# Reading a nanobody interface on a nematode CARD protein

The surface covered by this nanobody was a mostly helical face of a CARD domain-containing protein from Chromadorea. Exposed leucine and isoleucine side chains lay there among charged arginine, lysine and aspartate groups.

Target sequence: MMSADSQTLPCSRPLADLRIEQAYHLDQLRSKLTGLDMRDLVPQLVARQVLRSQEMSEVYSKEKREDQVDKLIEILKTKNHWLGPLIDALIRSGQATLAKELLAISRTKNN

Starting nanobody: EVQLVESGGGLVQPGGSLRLSCAASGFTGEIFSMSWVRQAPGKGLEWVATIYIQIDLTDYVDSVKGRFTISRDNAKKSLYLQMNSLRAEDTAVYYCAAVVFDDSGPNGISEYRGQGTLVTVSS

The two are predicted to dock like this:
Amino acid sequence: MMSADSQTLPCSRPLADLRIEQAYHLDQLRSKLTGLDMRDLVPQLVARQVLRSQEMSEVYSKEKREDQVDKLIEILKTKNHWLGPLIDALIRSGQATLAKELLAISRTKNN
Amino acid sequence: EVQLVESGGGLVQPGGSLRLSCAASGFTGEIFSMSWVRQAPGKGLEWVATIYIQIDLTDYVDSVKGRFTISRDNAKKSLYLQMNSLRAEDTAVYYCAAVVFDDSGPNGISEYRGQGTLVTVSS
């Protein structure tokens, strides 16, 4: 009858701490991101105002896909609002498995 | 089945306010996000705002930041858009949309969009 229902924890974390935690998870996903074509992904991030057009050009200026992904990750680490738009972009690019993986990582609110 | 029904549109003067509602029903899967998109006369669809339900985030196109607030009533599964300081440029048909993780769509994802509600901002 009395079950442990501890849904509510006092966890109003600063945005900077959340950004650092999410950046660590981007590094963990790097190898899977290199399997994607940046031309399918990056324009969607520009349309959602995560990346500026100049940042898109910086990504495309890299010759190797691995270098494009590294540049993208570098840029995203400087942004406050990339997680939702990146998941959306992955979904629209047919990458549902990776989108669900990124979502699962974000729902793990450890401190 | 899945239904998204928008309401709350109408004629309003510049500087005025409106609150749009979207009643959502019939979902068999887990909702990832709900959004408002709009289409001005003679133009394409423009993304306005999204609420990411599973990560508790909201996001807005820059032109509406500070004026529009997206929100959701978890108990009633309703999506809202509070629109303040309305401008003529906000005139459009506003659509509610949802992205759902379910078995119905390709790769286990389905997208839904309602029929829209018209907002006219005019003197």

Every structure and effect here came from a computational prediction of the interface, with nothing measured. Each variant was built on and compared with the best design so far, called the reference. Residues are numbered sequentially along each chain, without an antibody numbering scheme.

## 1. Y52N+I55G

The binder bearing Y52N+I55G was predicted to engage the target far less tightly than the starting design. In CDR2, Tyr52 had hydrogen-bonded to the target's Arg48 and Asp88 and rested against Gly84 and Pro85, while binder Ile55 had covered target Leu83. The variant could not be placed reliably, plausibly because the two smaller residues offered much less packing surface.

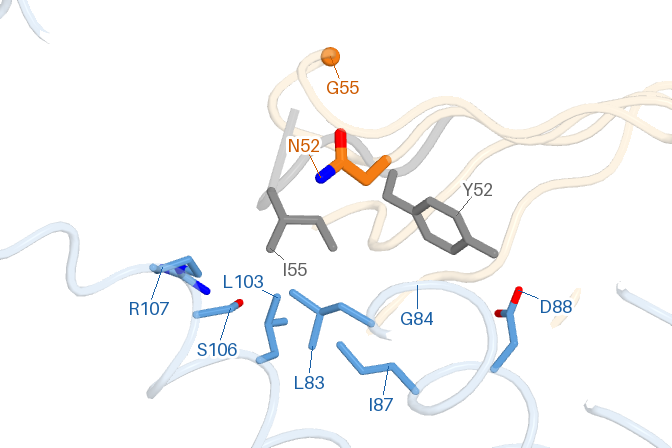
Y52N+I55G laid onto the reference pose, with old side chains gray, new ones orange, and target residues including Leu83, Gly84 and Asp88 blue. The close-ups each come from a single predicted structure, whose polar contacts are dashed; only those that persist from model to model count as bonds in the text.

## 2. F32I+Y52Q

F32I+Y52Q pushed predicted binding downward. Phe32 in CDR1 had leaned on the target's hydrophobic Ile87, Ile91 and Leu103. This pair removed both its ring and that of binder Tyr52, and no dependable pose emerged to show which loss mattered more.

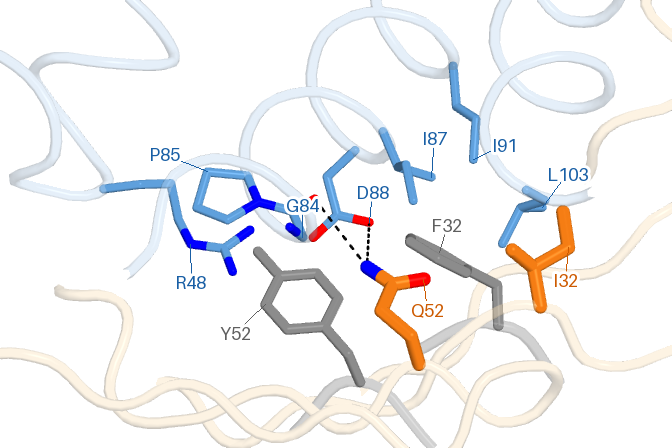
F32I+Y52Q near target Arg48, Ile87, Asp88, Ile91 and Leu103.

## 3. Y52F+I109L

Y52F+I109L was expected to make the nanobody a far looser binder. Phenylalanine kept the ring of binder Tyr52 but lacked its hydrogen-bonding hydroxyl. Leucine moved the branch point of CDR3's Ile109, which had touched target Ile91 and Ala96. Conservative as both changes looked, together they left the binder's placement uncertain.

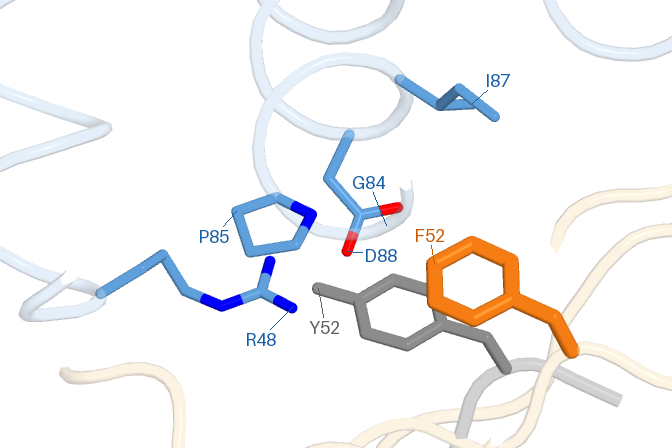
Y52F beside target Arg48, Gly84, Pro85 and Asp88.

## 4. F32E+I109V

For F32E+I109V, computed binding was higher, and the pair was carried forward. Binder Glu32 still lay against target Ile87 and Ile91, but lost Leu103 and sat near the like charge of Asp88. Binder Val109 kept target Ile91 while giving up Ala96. These contacts did not explain the gain, and neither substitution could be credited alone.

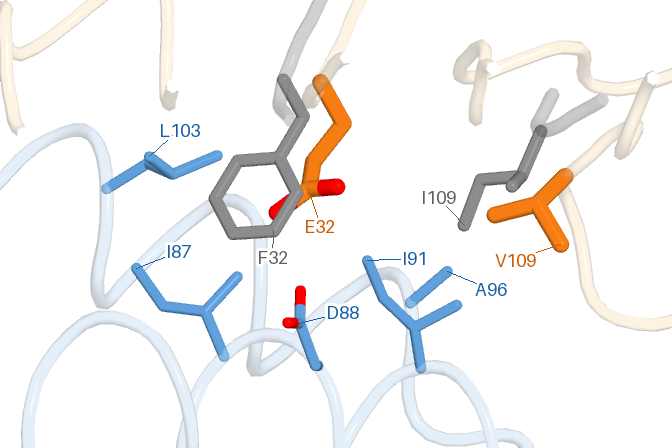
F32E+I109V with target Ile87, Asp88, Ile91, Ala96 and Leu103.

## 5. Y52A+D59I

Under Y52A+D59I, the modelled interaction was strongly disfavoured. In the reference, CDR2's Asp59 formed a salt bridge with target Arg48, while binder Tyr52 hydrogen-bonded to target Arg48, Asp88 and the Gly84 backbone. Neither new side chain could supply such polar bonds, which may be why no convincing pose formed.

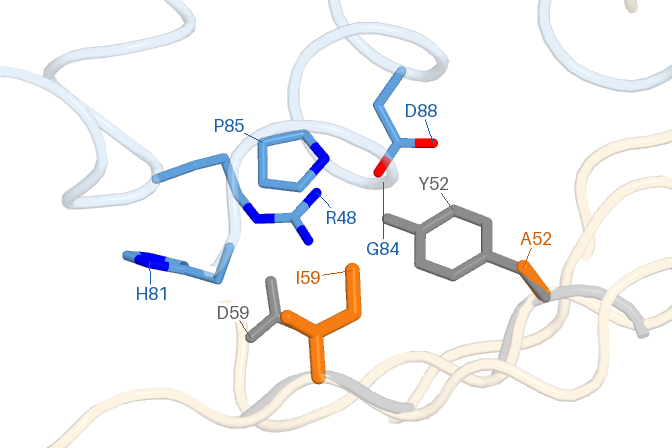
Y52A+D59I laid onto the reference pose near target Arg48, Gly84 and Asp88.

## 6. G108N

Looking at G108N, the predicted binding verdict was about neutral. Gly108 in CDR3 had grazed target Ala96, and asparagine merely brushed target Lys100. The position seemed too peripheral for the added amide to matter, and the reference kept glycine.

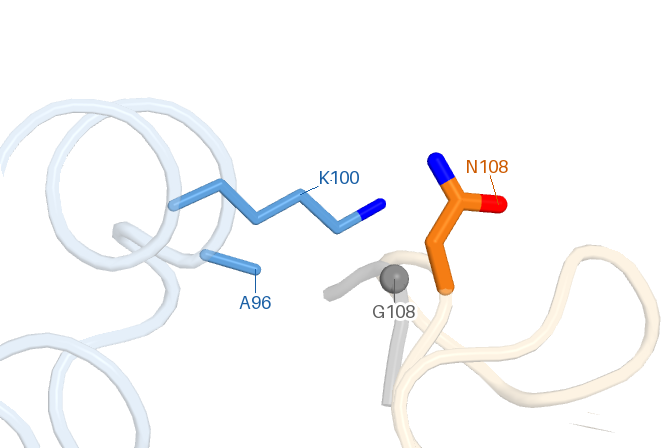
G108N near target Ala96 and Lys100.

## 7. D59I+N107M

With D59I+N107M, the binder was predicted to hold the target less tightly than the reference did. Binder Ile59 still touched target Arg48 but could not pair with its charge. In CDR3, Asn107 had rested on target Gly94, whereas methionine only skimmed Ala96. Either change could have outweighed a new contact between binder Tyr52 and target Pro85.

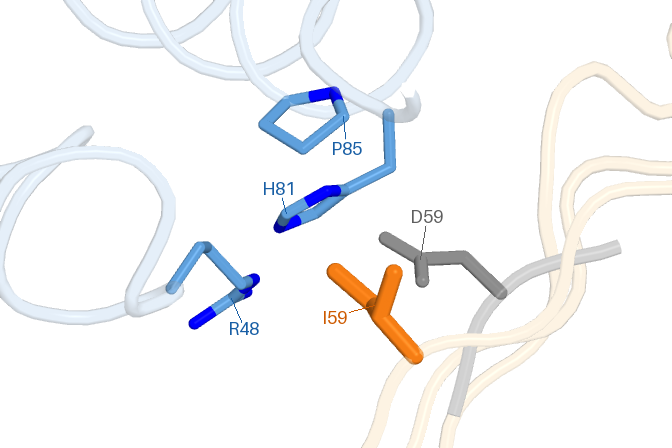
D59I beside target Arg48, His81 and Pro85.

## 8. V109A

V109A left computed binding basically where it was and was not kept. Binder Val109 had pressed on target Ile91, while alanine scarcely reached Ile91 or Ala96.

Elsewhere, binder Ser33 gained a hydrogen bond to target Asp88, as binder Tyr52 lost its own and picked up target Pro85. Binder Glu32 left target Ile91, and binder Asp59 lost its salt bridge to target Arg48. Apparently these individual contacts could be spared when others formed.

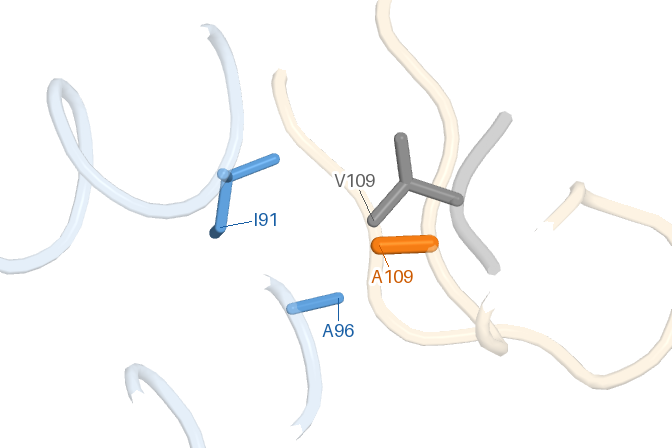
V109A next to target Ile91 and Ala96.

## 9. S33Y+T58M

S33Y+T58M gave what was predicted to be a looser binder. CDR1's Ser33 had hardly touched target Asp88; tyrosine hydrogen-bonded to it and lay against Ile91. Binder Tyr52 also gained target Ile87, but binder Glu32 withdrew from target Ile87, Asp88 and Ile91, suggesting that the new ring displaced its neighbour. Binder position 58 made no lasting contact with either side chain, though an indirect effect remained possible.

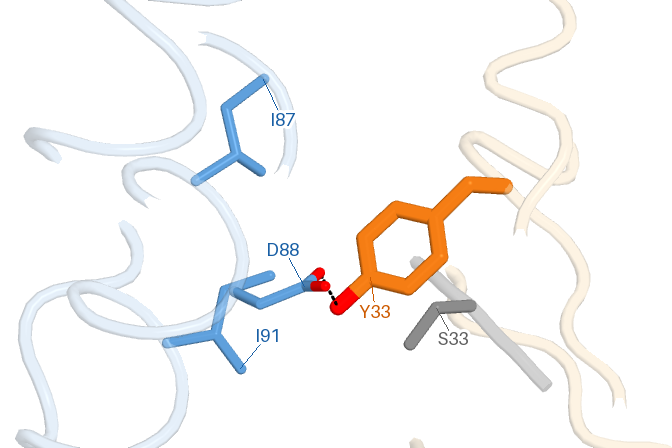
S33Y with target Ile87, Asp88 and Ile91.

## 10. E32V+D56N

For E32V+D56N, predicted binding was higher, and both substitutions entered the reference. Binder Val32 kept target Ile91, let go of Ile87 and no longer put a negative charge beside Asp88. In CDR2, Asp56 had lacked a consistent partner, and asparagine just grazed target Leu9. Relief of repulsion was a plausible reason, but the pose also shifted and the two effects could not be separated.

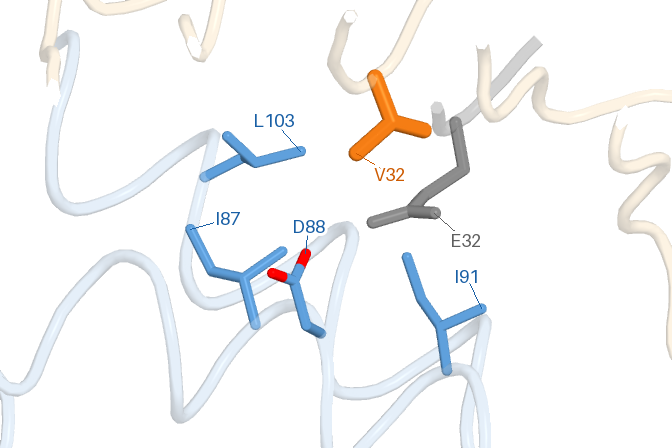
E32V among target Ile87, Asp88, Ile91 and Leu103.

## 11. L57N+F101D

Under L57N+F101D, the computed interaction was heavily disfavoured. Phe101 in CDR3 had spread across target Ile91, Ala99, Lys100 and Leu103; aspartate kept only Lys100, forming a salt bridge. In CDR2, asparagine gave up Leu57's contact with target Leu83.

The pose moved, and binder Val32 and Val109 both left target Ile91, the latter settling on Ala96. The new charge pair seemed poor compensation for so much hydrophobic contact.

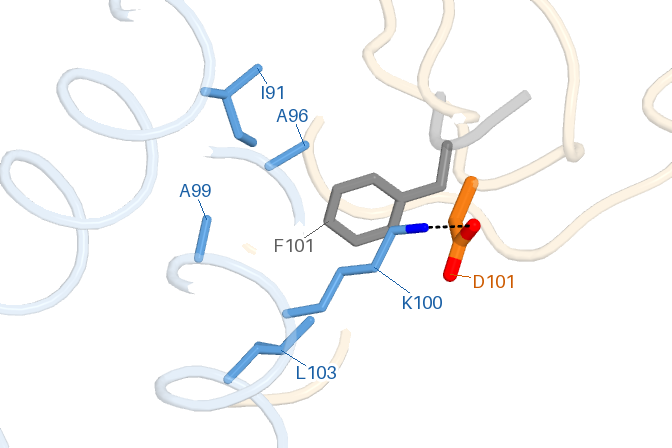
F101D near target Ile91, Ala99, Lys100 and Leu103.

## 12. G29L

For G29L, the predicted verdict on binding was favorable, and leucine was carried forward. Neither glycine nor leucine at this CDR1 position touched the target consistently, so the contacts offered no explanation. Replacing a flexible glycine might have steadied the loop, though that was conjecture.

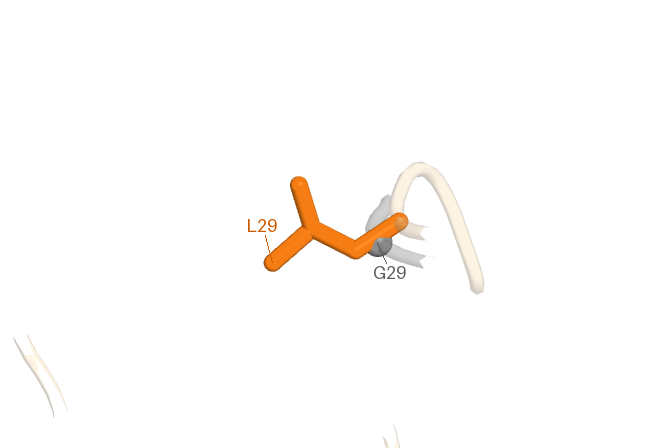
G29L, with no target residue close enough to be drawn.

## 13. D59M+V109R

The binder carrying D59M+V109R was expected to engage far less tightly than the reference, and its pose was unresolved. Methionine removed the charge that binder Asp59 had paired with target Arg48. Arginine put a long, charged side chain where binder Val109 had met target Ile91, probably a poor match for that nonpolar spot.

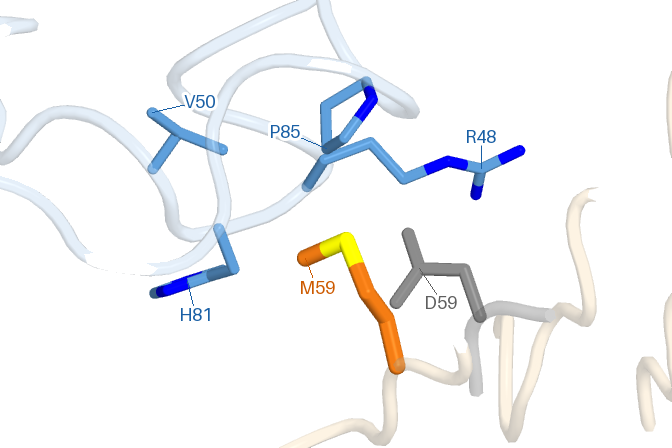
D59M near target Arg48, Val50, His81 and Pro85.

## 14. V32I+L57V

V32I+L57V drove modelled binding downward. Binder Ile32 touched target Ile91 just as valine had, but the shorter binder Val57 no longer held on to target Leu83. That lost reach was the more visible explanation, although the extra bulk at binder position 32 could also have contributed.

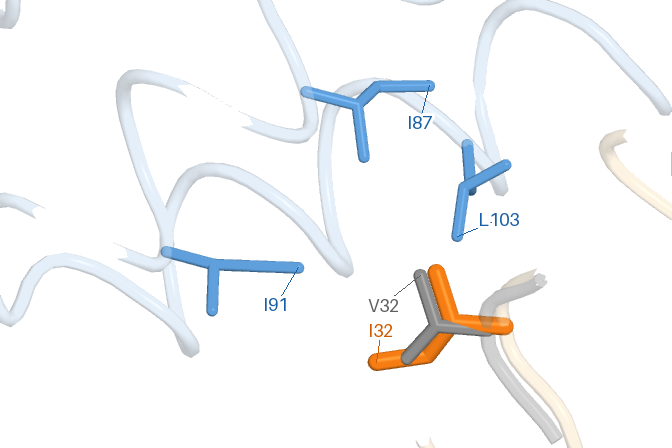
V32I with target Ile87, Ile91 and Leu103.

## 15. F101L+V109F

F101L+V109F was predicted to make the binder much looser than the reference. Binder Phe101 had spanned target Ala96, Lys100 and Leu103, whereas leucine reached only Lys100. Binder Phe109 stayed on target Ile91 without finding further partners, and binder Val32 gained target Leu103. A ring added at one CDR3 position apparently could not replace the ring removed from the other.

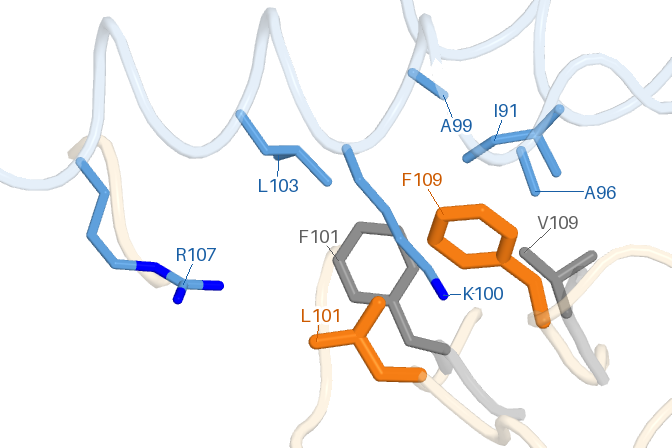
F101L+V109F, with the old binder laid onto the new pose, near target Ile91, Ala96, Lys100 and Leu103.

## 16. Y52H+V109S

For Y52H+V109S, computed binding was lower. Binder His52 preserved hydrogen bonds to target Asp88 and the Gly84 backbone but lost Arg48 and Ile87. Binder Ser109 made only glancing contact with target Ile91, which binder Val32 also left.

The binder's Val99 and Phe101 moved onto that isoleucine, and its Asp103 formed a salt bridge with target Lys100. Even with this help, histidine and serine seemed to do only part of their predecessors' work.

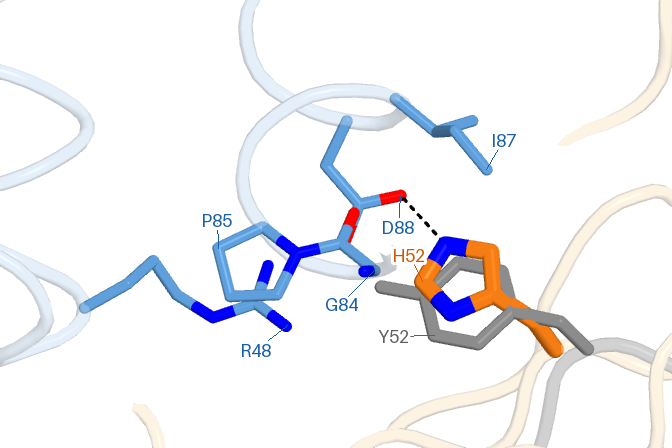
Y52H beside target Arg48, Gly84, Ile87 and Asp88.

## 17. I55H+F101Q

With I55H+F101Q, interaction with the target was predicted to be strongly disfavoured. Binder Ile55 had nestled among target Leu83, Leu103, Ser106 and Arg107, sharing Leu103 with binder Phe101. No trustworthy pose was obtained, but the more polar replacements presumably suited these leucines poorly.

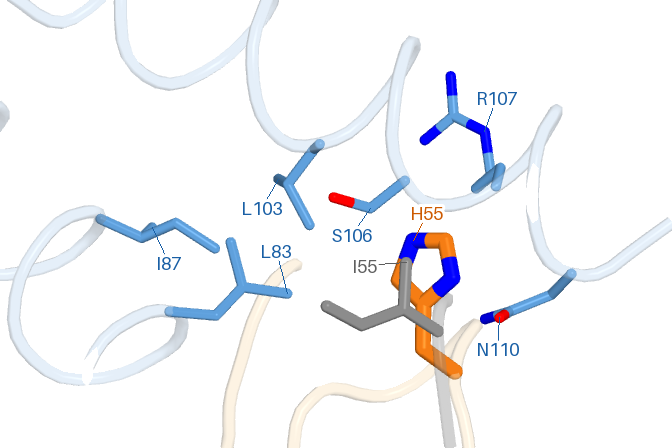
I55H laid onto the reference pose near target Leu83, Leu103, Ser106 and Arg107.

## 18. E30D

Looking at E30D, the computed binding verdict was roughly neutral. Glu30 in CDR1 had only brushed target Lys100 and Arg107, and the shorter aspartate kept the charge without any regular contact. Those fringe contacts seemed to contribute little, and the reference was unchanged.

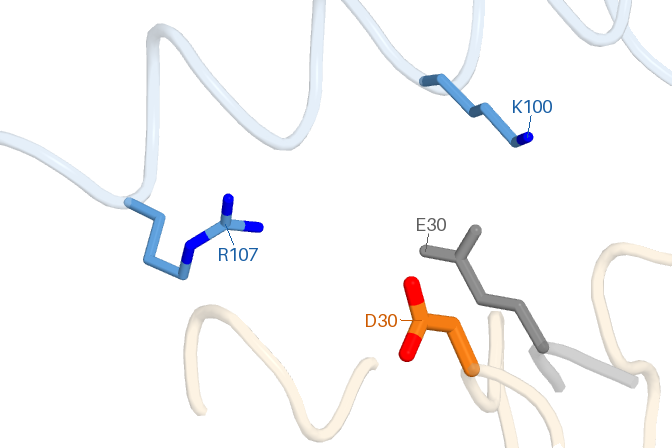
E30D near target Lys100 and Arg107.

## 19. Y52Q+Q54D

The binder bearing Y52Q+Q54D was predicted to engage the target far less tightly than the reference. Binder Gln52 still hydrogen-bonded to target Asp88 and the Gly84 backbone but missed Arg48. In CDR2, Asp54 replaced glutamine's hydrogen bond to target Arg107 with a salt bridge.

Binder Val99 and Phe101 again took over target Ile91 from binder Val32, and binder Asp103 paired with target Lys100, while binder Ile55 lost target Leu83. The added salt bridges apparently did not offset the missing tyrosine and altered packing.

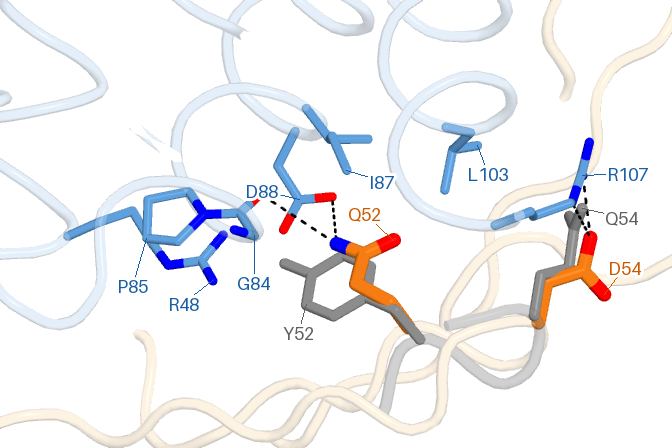
Y52Q+Q54D with target Arg48, Gly84, Asp88 and Arg107.

## The final design and what this target wants

The best design was variant 12, which differed from the start by G29L+F32V+D56N+I109V. Its predicted binding was far better than the starting nanobody's, and its interface was modelled with moderate confidence.

Final sequence: EVQLVESGGGLVQPGGSLRLSCAASGFTLEIVSMSWVRQAPGKGLEWVATIYIQINLTDYVDSVKGRFTISRDNAKKSLYLQMNSLRAEDTAVYYCAAVVFDDSGPNGVSEYRGQGTLVTVSS

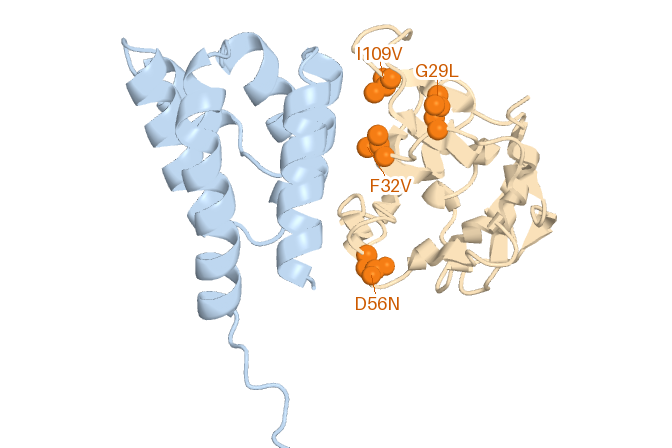
The final complex, with the target pale blue, the binder pale orange and side chains that differ from the start as orange spheres.

The predictions favored tyrosine at binder position 52, where it lay against target Gly84 and Ile87 and hydrogen-bonded to Arg48, Asp88 and the Gly84 backbone. Every variant that replaced it fared worse, although each also carried a second substitution.

Around it, they favored hydrophobic coverage: binder Ile55 and Leu57 on target Leu83, and an aromatic binder Phe101 across target Ala96, Lys100 and Leu103. Compact valines at binder positions 32 and 109 suited target Ile91, with alanine tolerated at 109. Leucine was preferred to glycine at binder position 29, for reasons the contacts did not reveal.

Toward the edges, the favored design paired binder Asp59 with target Arg48 and binder Gln54 with target Arg107, and rested binder Asn107 on target Gly94. Framework residues Trp47 and Asp62 met target Arg48 and Gln49, respectively, but were never varied.

Judging from paired substitutions, the predictions argued against shrinking binder positions 55, 57 and 101 or making them polar, removing the acid at 59, or adding bulk at 33 or 109. Variants that gained salt bridges while giving up an aromatic side chain were consistently predicted to bind less well.